# A nanobody interface with a metallo-beta-lactamase domain protein

The starting design is a 115-residue nanobody (VHH) that lays all three CDR loops and part of its framework against a metallo-beta-lactamase domain-containing protein from Actinomycetes.

Target sequence: MLIDDDLRLTKTSVGPMDNNAYLLTVGDDALLIDAAAEADVLLNQVQGLNLVGVVTTHRHHDHIGALAEVIAATGAHAYAGRPDAAAITEATGVACREVWDGDEIELGPVRLQVIGLVGHTPGSITLALSPADGPVRLFTGDSLFPGGVGKTWRPGDFVTLLADVEAKLFEPYGDDTIVHPGHGADTTLGAERPHLDEWRARGW

Starting nanobody: QVQLQESGGGLVQPGGSLRLSCAASGSLFKYRDFGWYRQPPGKQREWVATIESLGYTEYADSVKGRFAISRDNAKNTVYLQMNDLKPEDTAVYYCNAFFGFLDSWGQGTQVTVSS

A model of the two together, with the target as the first chain:
Amino acid sequence: MLIDDDLRLTKTSVGPMDNNAYLLTVGDDALLIDAAAEADVLLNQVQGLNLVGVVTTHRHHDHIGALAEVIAATGAHAYAGRPDAAAITEATGVACREVWDGDEIELGPVRLQVIGLVGHTPGSITLALSPADGPVRLFTGDSLFPGGVGKTWRPGDFVTLLADVEAKLFEPYGDDTIVHPGHGADTTLGAERPHLDEWRARGW
Amino acid sequence: QVQLQESGGGLVQPGGSLRLSCAASGSLFKYRDFGWYRQPPGKQREWVATIESLGYTEYADSVKGRFAISRDNAKNTVYLQMNDLKPEDTAVYYCNAFFGFLDSWGQGTQVTVSS
Repeated sequence: MLIDDDLRLTKTSVGPMDNNAYLLTVGDDALLIDAAAEADVLLNQVQGLNLVGVVTTHRHHDHIGALAEVIAATGAHAYAGRPDAAAITEATGVACREVWDGDEIELGPVRLQVIGLVGHTPGSITLALSPADGPVRLFTGDSLFPGGVGKTWRPGDFVTLLADVEAKLFEPYGDDTIVHPGHGADTTLGAERPHLDEWRARGW
Repeated sequence: QVQLQESGGGLVQPGGSLRLSCAASGSLFKYRDFGWYRQPPGKQREWVATIESLGYTEYADSVKGRFAISRDNAKNTVYLQMNDLKPEDTAVYYCNAFFGFLDSWGQGTQVTVSS
């Protein structure tokens, strides 16, 4: 899918957990979001491109299954949210460049904003892409889905995650903003915004 | 879709121990997070412990130091070791598997702590 002049997005469902791997390309440069599974499929997609980075949205096993193989084959930089990075390195052997709330990740002339969202894991991140033409896109991992926020265990964790999602996603970005979650279908902030009070009341 | 079956409940004296098991169906066990919840008589279901896919654990304050959650990926089984049991631990204990926004619950196993 062409987002902007040279900016292209490819969404691929990989592995038995239906993980979404997102490939952004600008010219010959590429950034992969969640090397979750099926390294052979992912490596085929980046063939002939300069894969500059792989971003892991959070430390859960199903989002990191192909990370080591993709990094070994491409030499790309691995990025992870600071509170999750050590766990990802322990599980995969891959050294991660730590990023957190307010940082940026570069893809050629494009800058992706890093947004830290605590609750699903301690170090979950969302990437915000603001193309020159078209809506903002949020790669939310497992923090925001159609119909709700990601699983939390304690009531305090849910309150924290919902507050972060409201303050950092729903307040700064408009209704036409596209949400690209770690599993399943896309949504928009406009489609989800009317349900925030419902989510708060139901507690999950 | 995962199906969950708890076992290992029963009657035990205060100070005793029980080990609950939660057998999970399917081939995706290693990717899932699991939790134990309990429902005491006449009360709402409450969270007890969680184990993440990478093995990180967390516990409710009321059970910390007494209960230990673990997982065996080879047997597709989650365990809850309950030590130093007290009458207030009497409840139906439920296993929960969660993935994104989808969850699955077992049918529960009764634990009764009675002097």

Numbering runs sequentially along each chain, not by an antibody scheme. CDR1 covers the target's Pro16, Met17 and His60 to Asp62. In CDR2, Glu52 forms a salt bridge with target Arg59, and Leu54 rests on target His61, Ile64 and Ala91. CDR3 reaches the target's Met17, Phe145, Lys151 and His183, while framework Trp47 lies against its Trp153 and Arg154.

All structures and binding outcomes here are computed predictions, not measurements. Each mutant is made from, and compared with, the best design so far, called the reference. Substitutions are always in the nanobody.

## The surface from Met17 to His61

Swap in Phe99Tyr, in CDR3, and the nanobody is predicted to bind much like the reference. The new hydroxyl forms a hydrogen bond with the backbone of target Met17, and the ring stays against that residue but leaves target His183. The gain and loss may cancel, and Phe99 remains.

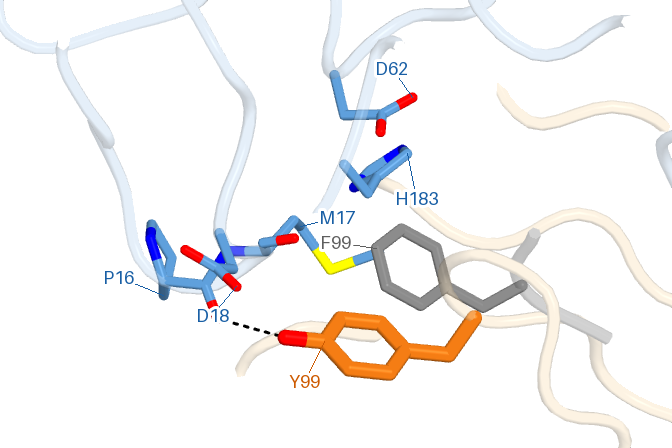
Phe99Tyr near target Met17 and His183, with the old side chain gray, the new one orange and target residues blue. Here and below, any dashes link polar atoms that lie close in one sampled model; the text goes by what most predictions agree on, which may be fewer bonds.

The modelled grip loosens when Lys30Asp and Tyr31Met in CDR1 are combined with Leu54Phe and Tyr56Asn in CDR2. In the reference, Lys30, Tyr31 and Leu54 all touch target His61, though Lys30 only faintly, and Tyr56 lies on target Ala87. The mutant cannot be placed reliably, so its contacts are unknown and no single substitution can be blamed. It is discarded.

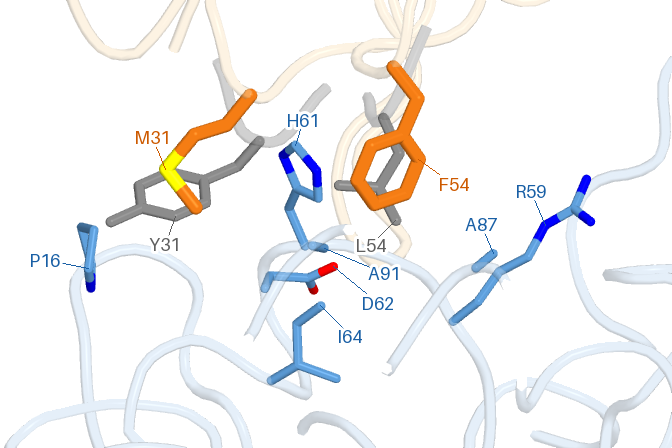
Leu54Phe and Tyr31Met, with target Pro16, His61, Asp62, Ile64 and Ala91.

In terms of predicted binding, Glu52Met is a large step backward. Methionine is similar to glutamate in length, but has no charge to pair with target Arg59. No dependable pose emerges, which suggests that this salt bridge helps anchor CDR2. Glu52 stays.

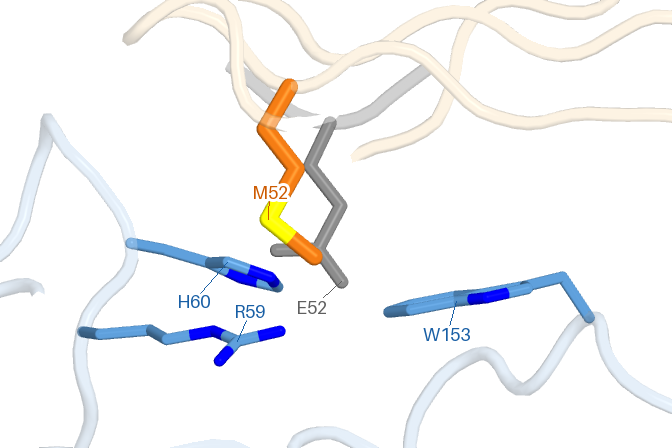
Glu52Met beside target Arg59, His60 and Trp153.

Introduce Asp33Ser in CDR1 and the nanobody becomes a far stronger binder in the model. Aspartate lay against target His60 and hydrogen-bonded to it, whereas serine only grazes it. Meanwhile, the nanobody's Glu52 settles against His60 and its Phe101 reaches target Gly150. Burying a carboxylate, especially with Glu52 nearby, may have cost more than the hydrogen bond repaid. This mutant becomes the reference.

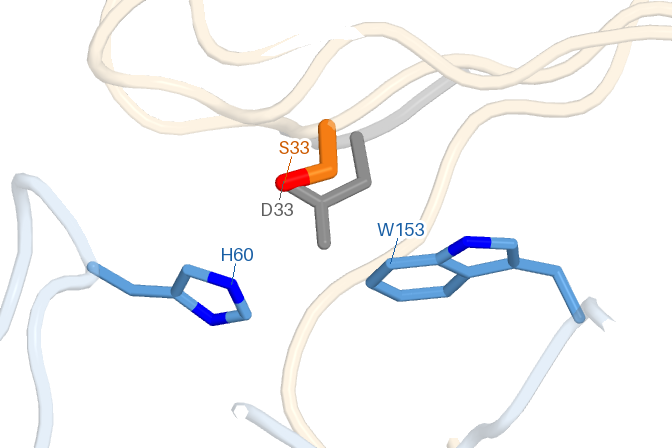
Asp33Ser beside target His60 and Trp153.

## CDR3 and the loop from Phe145 to Arg154

The predicted grip of the Phe99Ile mutant tightens. Isoleucine keeps the contact with target Met17 but gives up His183. Its CDR3 neighbors also adjust: Phe98 meets target His120, and Phe101 trades target Gly150 for Gly147 and Gly148. A compact, branched side chain may let the loop seat better than either aromatic ring did. Ile99 is carried forward.

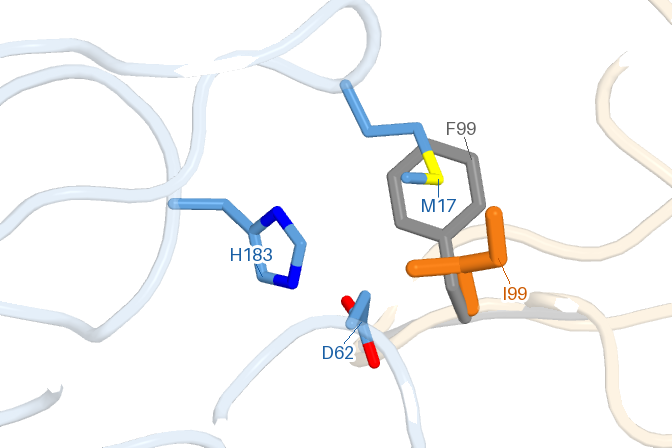
Phe99Ile with target Met17, Asp62 and His183.

For computed binding, Tyr56Ile and Glu58Asp in CDR2, together with Phe101Asn in CDR3, are an improvement. Ile56 retains the tyrosine's contact with target Arg59, while losing Ala87 and a hydrogen bond to Glu90. The shorter Asp58 preserves both the salt bridge to target Arg154 and the hydrogen bond to Trp153. Asn101 stays on target Phe145, exchanging Gly147, Gly148 and Trp204 for Gly150.

The backbone of nanobody Tyr59 also gains a hydrogen bond to target Arg154, perhaps because smaller side chains let CDR2 draw closer, though Leu28 leaves target Met17. The effects cannot be separated, and all three substitutions enter the reference.

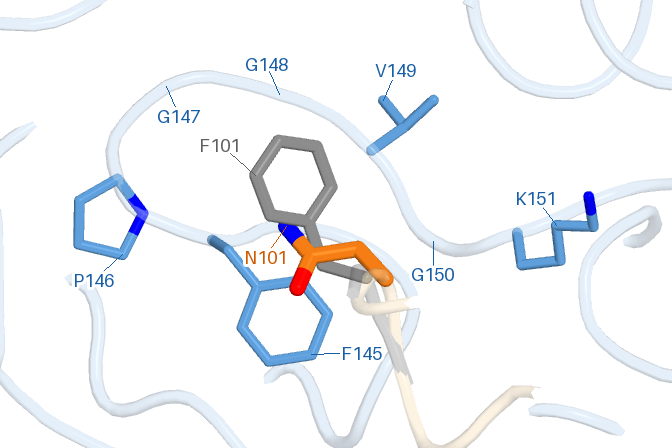
Phe101Asn along the target loop from Phe145 to Lys151.

## The histidine patch and its flanks

With Tyr31Phe in CDR1, the nanobody is expected to bind about as well as the reference. Either ring covers target Met17, His61 and Asp62, so the hydroxyl appears dispensable. The hydrogen bond from nanobody Tyr59 to target Arg154 disappears without an evident penalty. Tyr31 is retained for now.

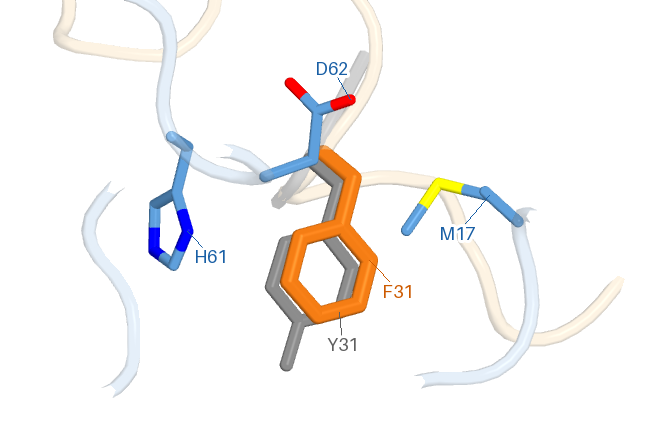
Tyr31Phe against target Met17, His61 and Asp62.

The modelled hold of the Glu52Trp mutant loosens sharply. The indole lies against target His60, His61 and Trp153, but the salt bridge to Arg59 and the hydrogen bond to His60 are gone. Nanobody Tyr31 also shifts from target His61 and Asp62 toward Pro16. As with methionine, nonpolar surface seems a poor replacement for the carboxylate, and Glu52 is kept.

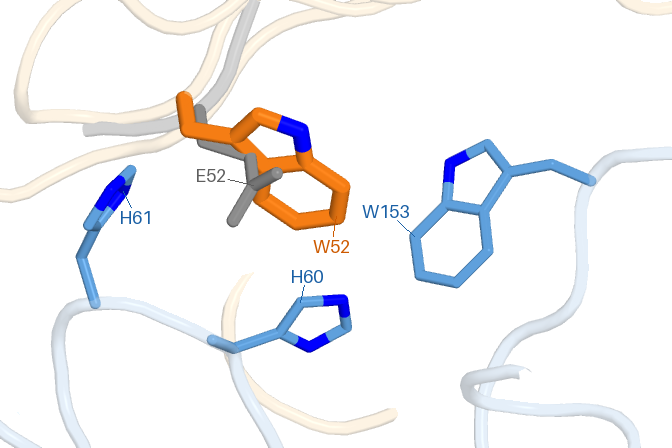
Glu52Trp near target His60, His61 and Trp153, with the old nanobody laid onto the new pose.

In predicted binding, the CDR3 combination Gly100Ser, Asn101Tyr and Asp103Trp is a step backward. Ser100 touches target His183 but loses the glycine's backbone hydrogen bond to Lys151. Trp103 lies against that lysine without the aspartate's salt bridge, and Tyr101 keeps target Phe145 but not Gly150. Losing these polar links to Lys151 is a plausible cause, although no substitution is tested alone. None is adopted.

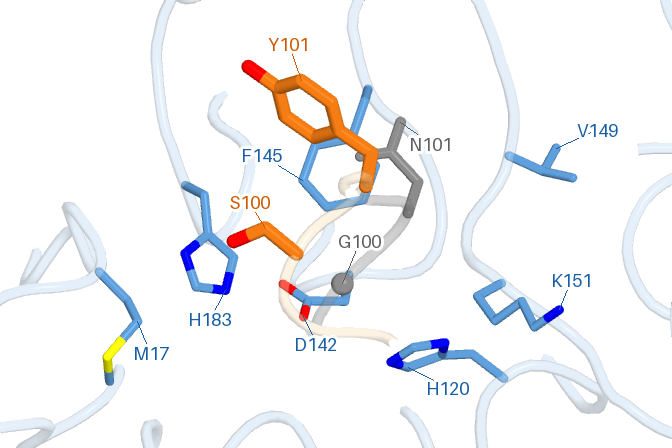
Gly100Ser and Asn101Tyr with target Phe145, Lys151 and His183.

Bring in Lys30Ile, Tyr31Phe and Phe34Tyr in CDR1, with Phe98Gly in CDR3, and the result is a stronger predicted binder. Ile30 lies on target His61 as lysine did, and Phe31 adds target Pro16 to its contacts. Tyr34 just brushes target Trp153, where phenylalanine had no lasting contact. Gly98 loses target His120 and scarcely reaches Lys151 and Trp153.

Nanobody Ser33 and Tyr37 now meet Trp153, while Glu52 and Asp58 let go of it, and Leu28 returns to target Met17. Removing the ring at position 98 may allow this repacking. Tyr31Phe alone was neutral earlier, but the gain cannot be assigned to any one change. All four pass into the reference.

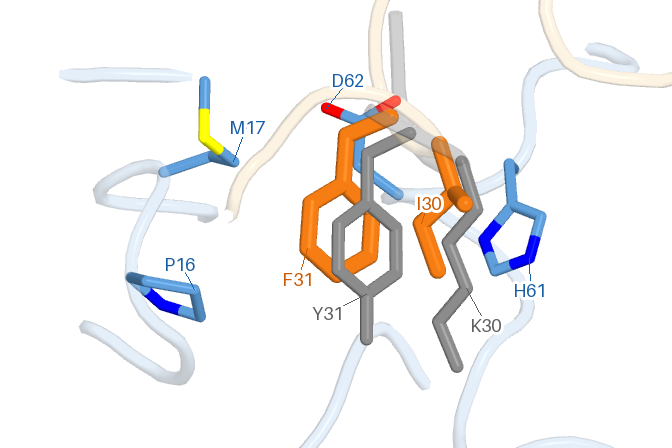
Tyr31Phe and Lys30Ile with target Pro16, Met17, His61 and Asp62.

## Contacts around Met17, Ile64 and Phe145

The computed grip of the Ile99Val mutant neither tightens nor loosens appreciably. In the current reference, Ile99 touches target Met17, Asp62 and His183. Valine, a carbon shorter, reaches only Met17, which suggests that the other contacts contribute little. Ile99 remains.

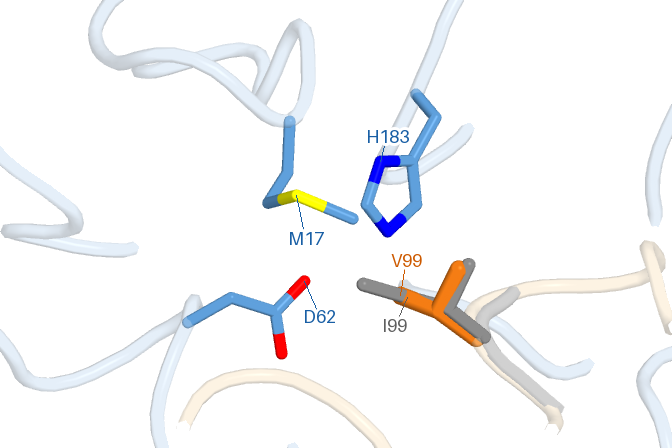
Ile99Val near target Met17, Asp62 and His183.

In terms of modelled binding, Leu54Phe with Gly100Leu and Asn101Ser is a major setback. Phe54 keeps target His61, Ile64 and Ala91 but loses Arg59. Leu100 preserves the backbone bond to target Lys151 and adds Phe145 and His183, while Ser101 merely skims Phe145 and its surroundings. Nanobody Glu52 loses its hydrogen bond to target His60, and Ile30 leaves His61. Added bulk at position 54 or 100 may disturb the fit, and the mutant is set aside.

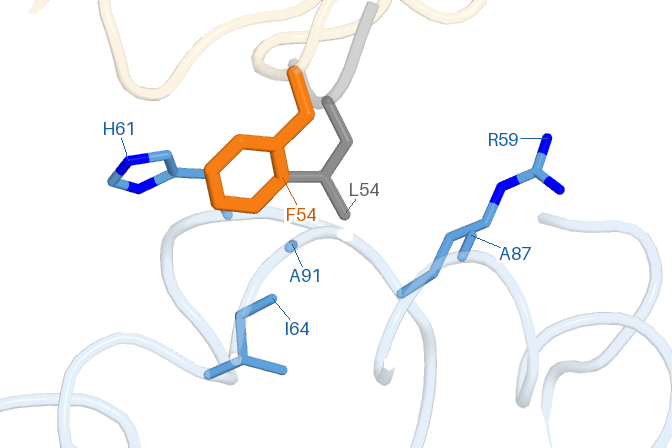
Leu54Phe among target Arg59, His61, Ile64, Ala87 and Ala91.

Put in Phe31Thr and the nanobody is predicted to bind about as the reference does. Threonine touches only target Asp62, surrendering Pro16, Met17 and His61. The contacts do not explain why this costs so little, but a ring seems unnecessary here. The reference keeps Phe31.

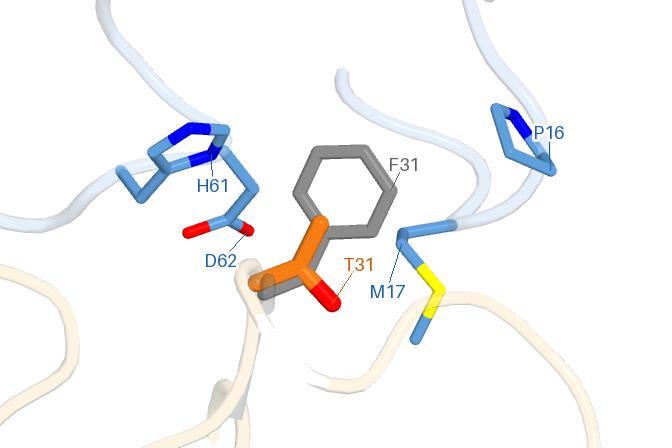
Phe31Thr with target Pro16, Met17, His61 and Asp62.

The predicted grip weakens greatly with Phe31Pro, Thr50Trp and Ser53Tyr. Pro31 makes no lasting contact, and Trp50 lies on target Trp153 as threonine did. Tyr53 still touches target His61 but lacks the serine's hydrogen bond to its backbone. Nanobody Leu54 and Ile56 both leave target Arg59, and Leu54 also leaves Ile64. The large rings may displace CDR2, though proline could also distort CDR1. The reference is unchanged.

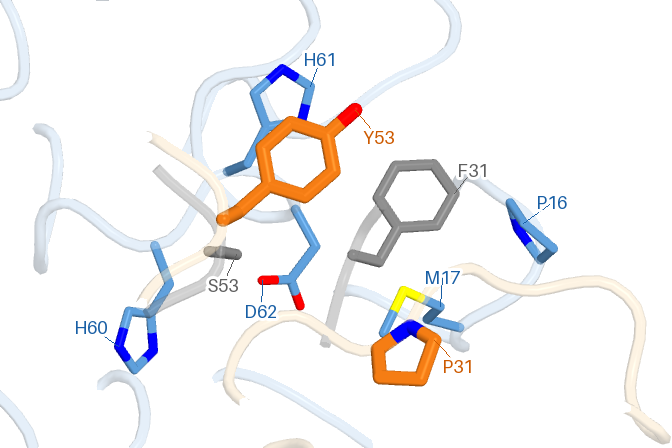
Ser53Tyr and Phe31Pro near target Pro16, Met17, His60, His61 and Asp62.

For computed binding, Leu54Asp, Ile56Val, Asn96Ile and Asn101Lys together are a large step backward. Asp54 holds only target His61, abandoning Arg59, Ile64 and Ala91, and Val56 no longer reaches Arg59. Ile96 stays on target Trp153 but cannot hydrogen-bond to Lys151. Lys101 keeps target Phe145, adding Gly148 and a hydrogen bond to the Pro146 backbone, while nanobody Glu52 loses its bond to target His60. A charge facing nonpolar residues and the lost link to Lys151 may both contribute. These substitutions are dropped.

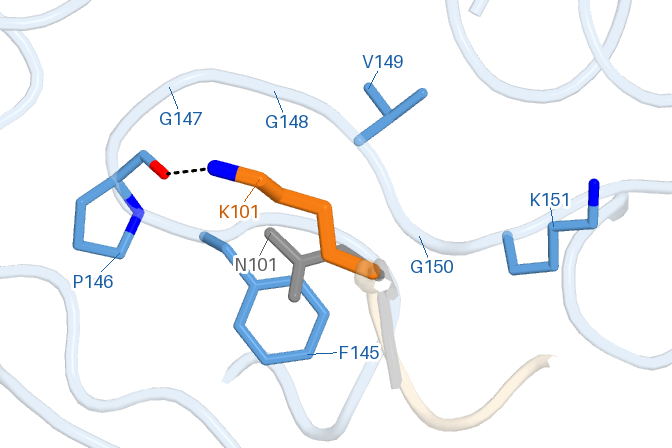
Asn101Lys along the target loop from Phe145 to Lys151.

## The interface as a whole

The best design carries Lys30Ile, Tyr31Phe, Asp33Ser, Phe34Tyr, Tyr56Ile, Glu58Asp, Phe98Gly, Phe99Ile and Phe101Asn. It is predicted to bind far better than the starting nanobody, with a confidently modelled interface.

Final nanobody: QVQLQESGGGLVQPGGSLRLSCAASGSLFIFRSYGWYRQPPGKQREWVATIESLGITDYADSVKGRFAISRDNAKNTVYLQMNDLKPEDTAVYYCNAGIGNLDSWGQGTQVTVSS

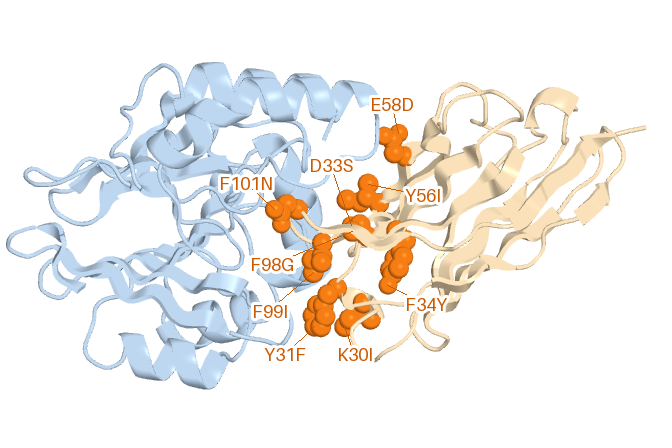
The whole final complex, with the target pale blue, the nanobody pale orange and side chains that differ from the start as orange spheres.

The predictions favor a nanobody that meets the target's basic residues with polar partners. The clearest case is Glu52, paired with target Arg59 and His60. Asp58 answers target Arg154, while Asn96, Asp103 and the Gly100 backbone engage Lys151, although the evidence for these comes only from combined substitutions.

Elsewhere, the predictions favor modest side chains: serine rather than aspartate at position 33, and isoleucine or valine at 99 against target Met17. Less directly, they support Ser53 at the target's His61 backbone, Leu54 on its Ile64 and Ala91, and packing around its Trp153. Position 31 tolerates tyrosine, phenylalanine or threonine. The model chiefly disfavors a hydrophobic residue at 52, along with combinations that add bulk at 50, 53, 54 or 100, put a charge at 54, or remove polar links to target Lys151.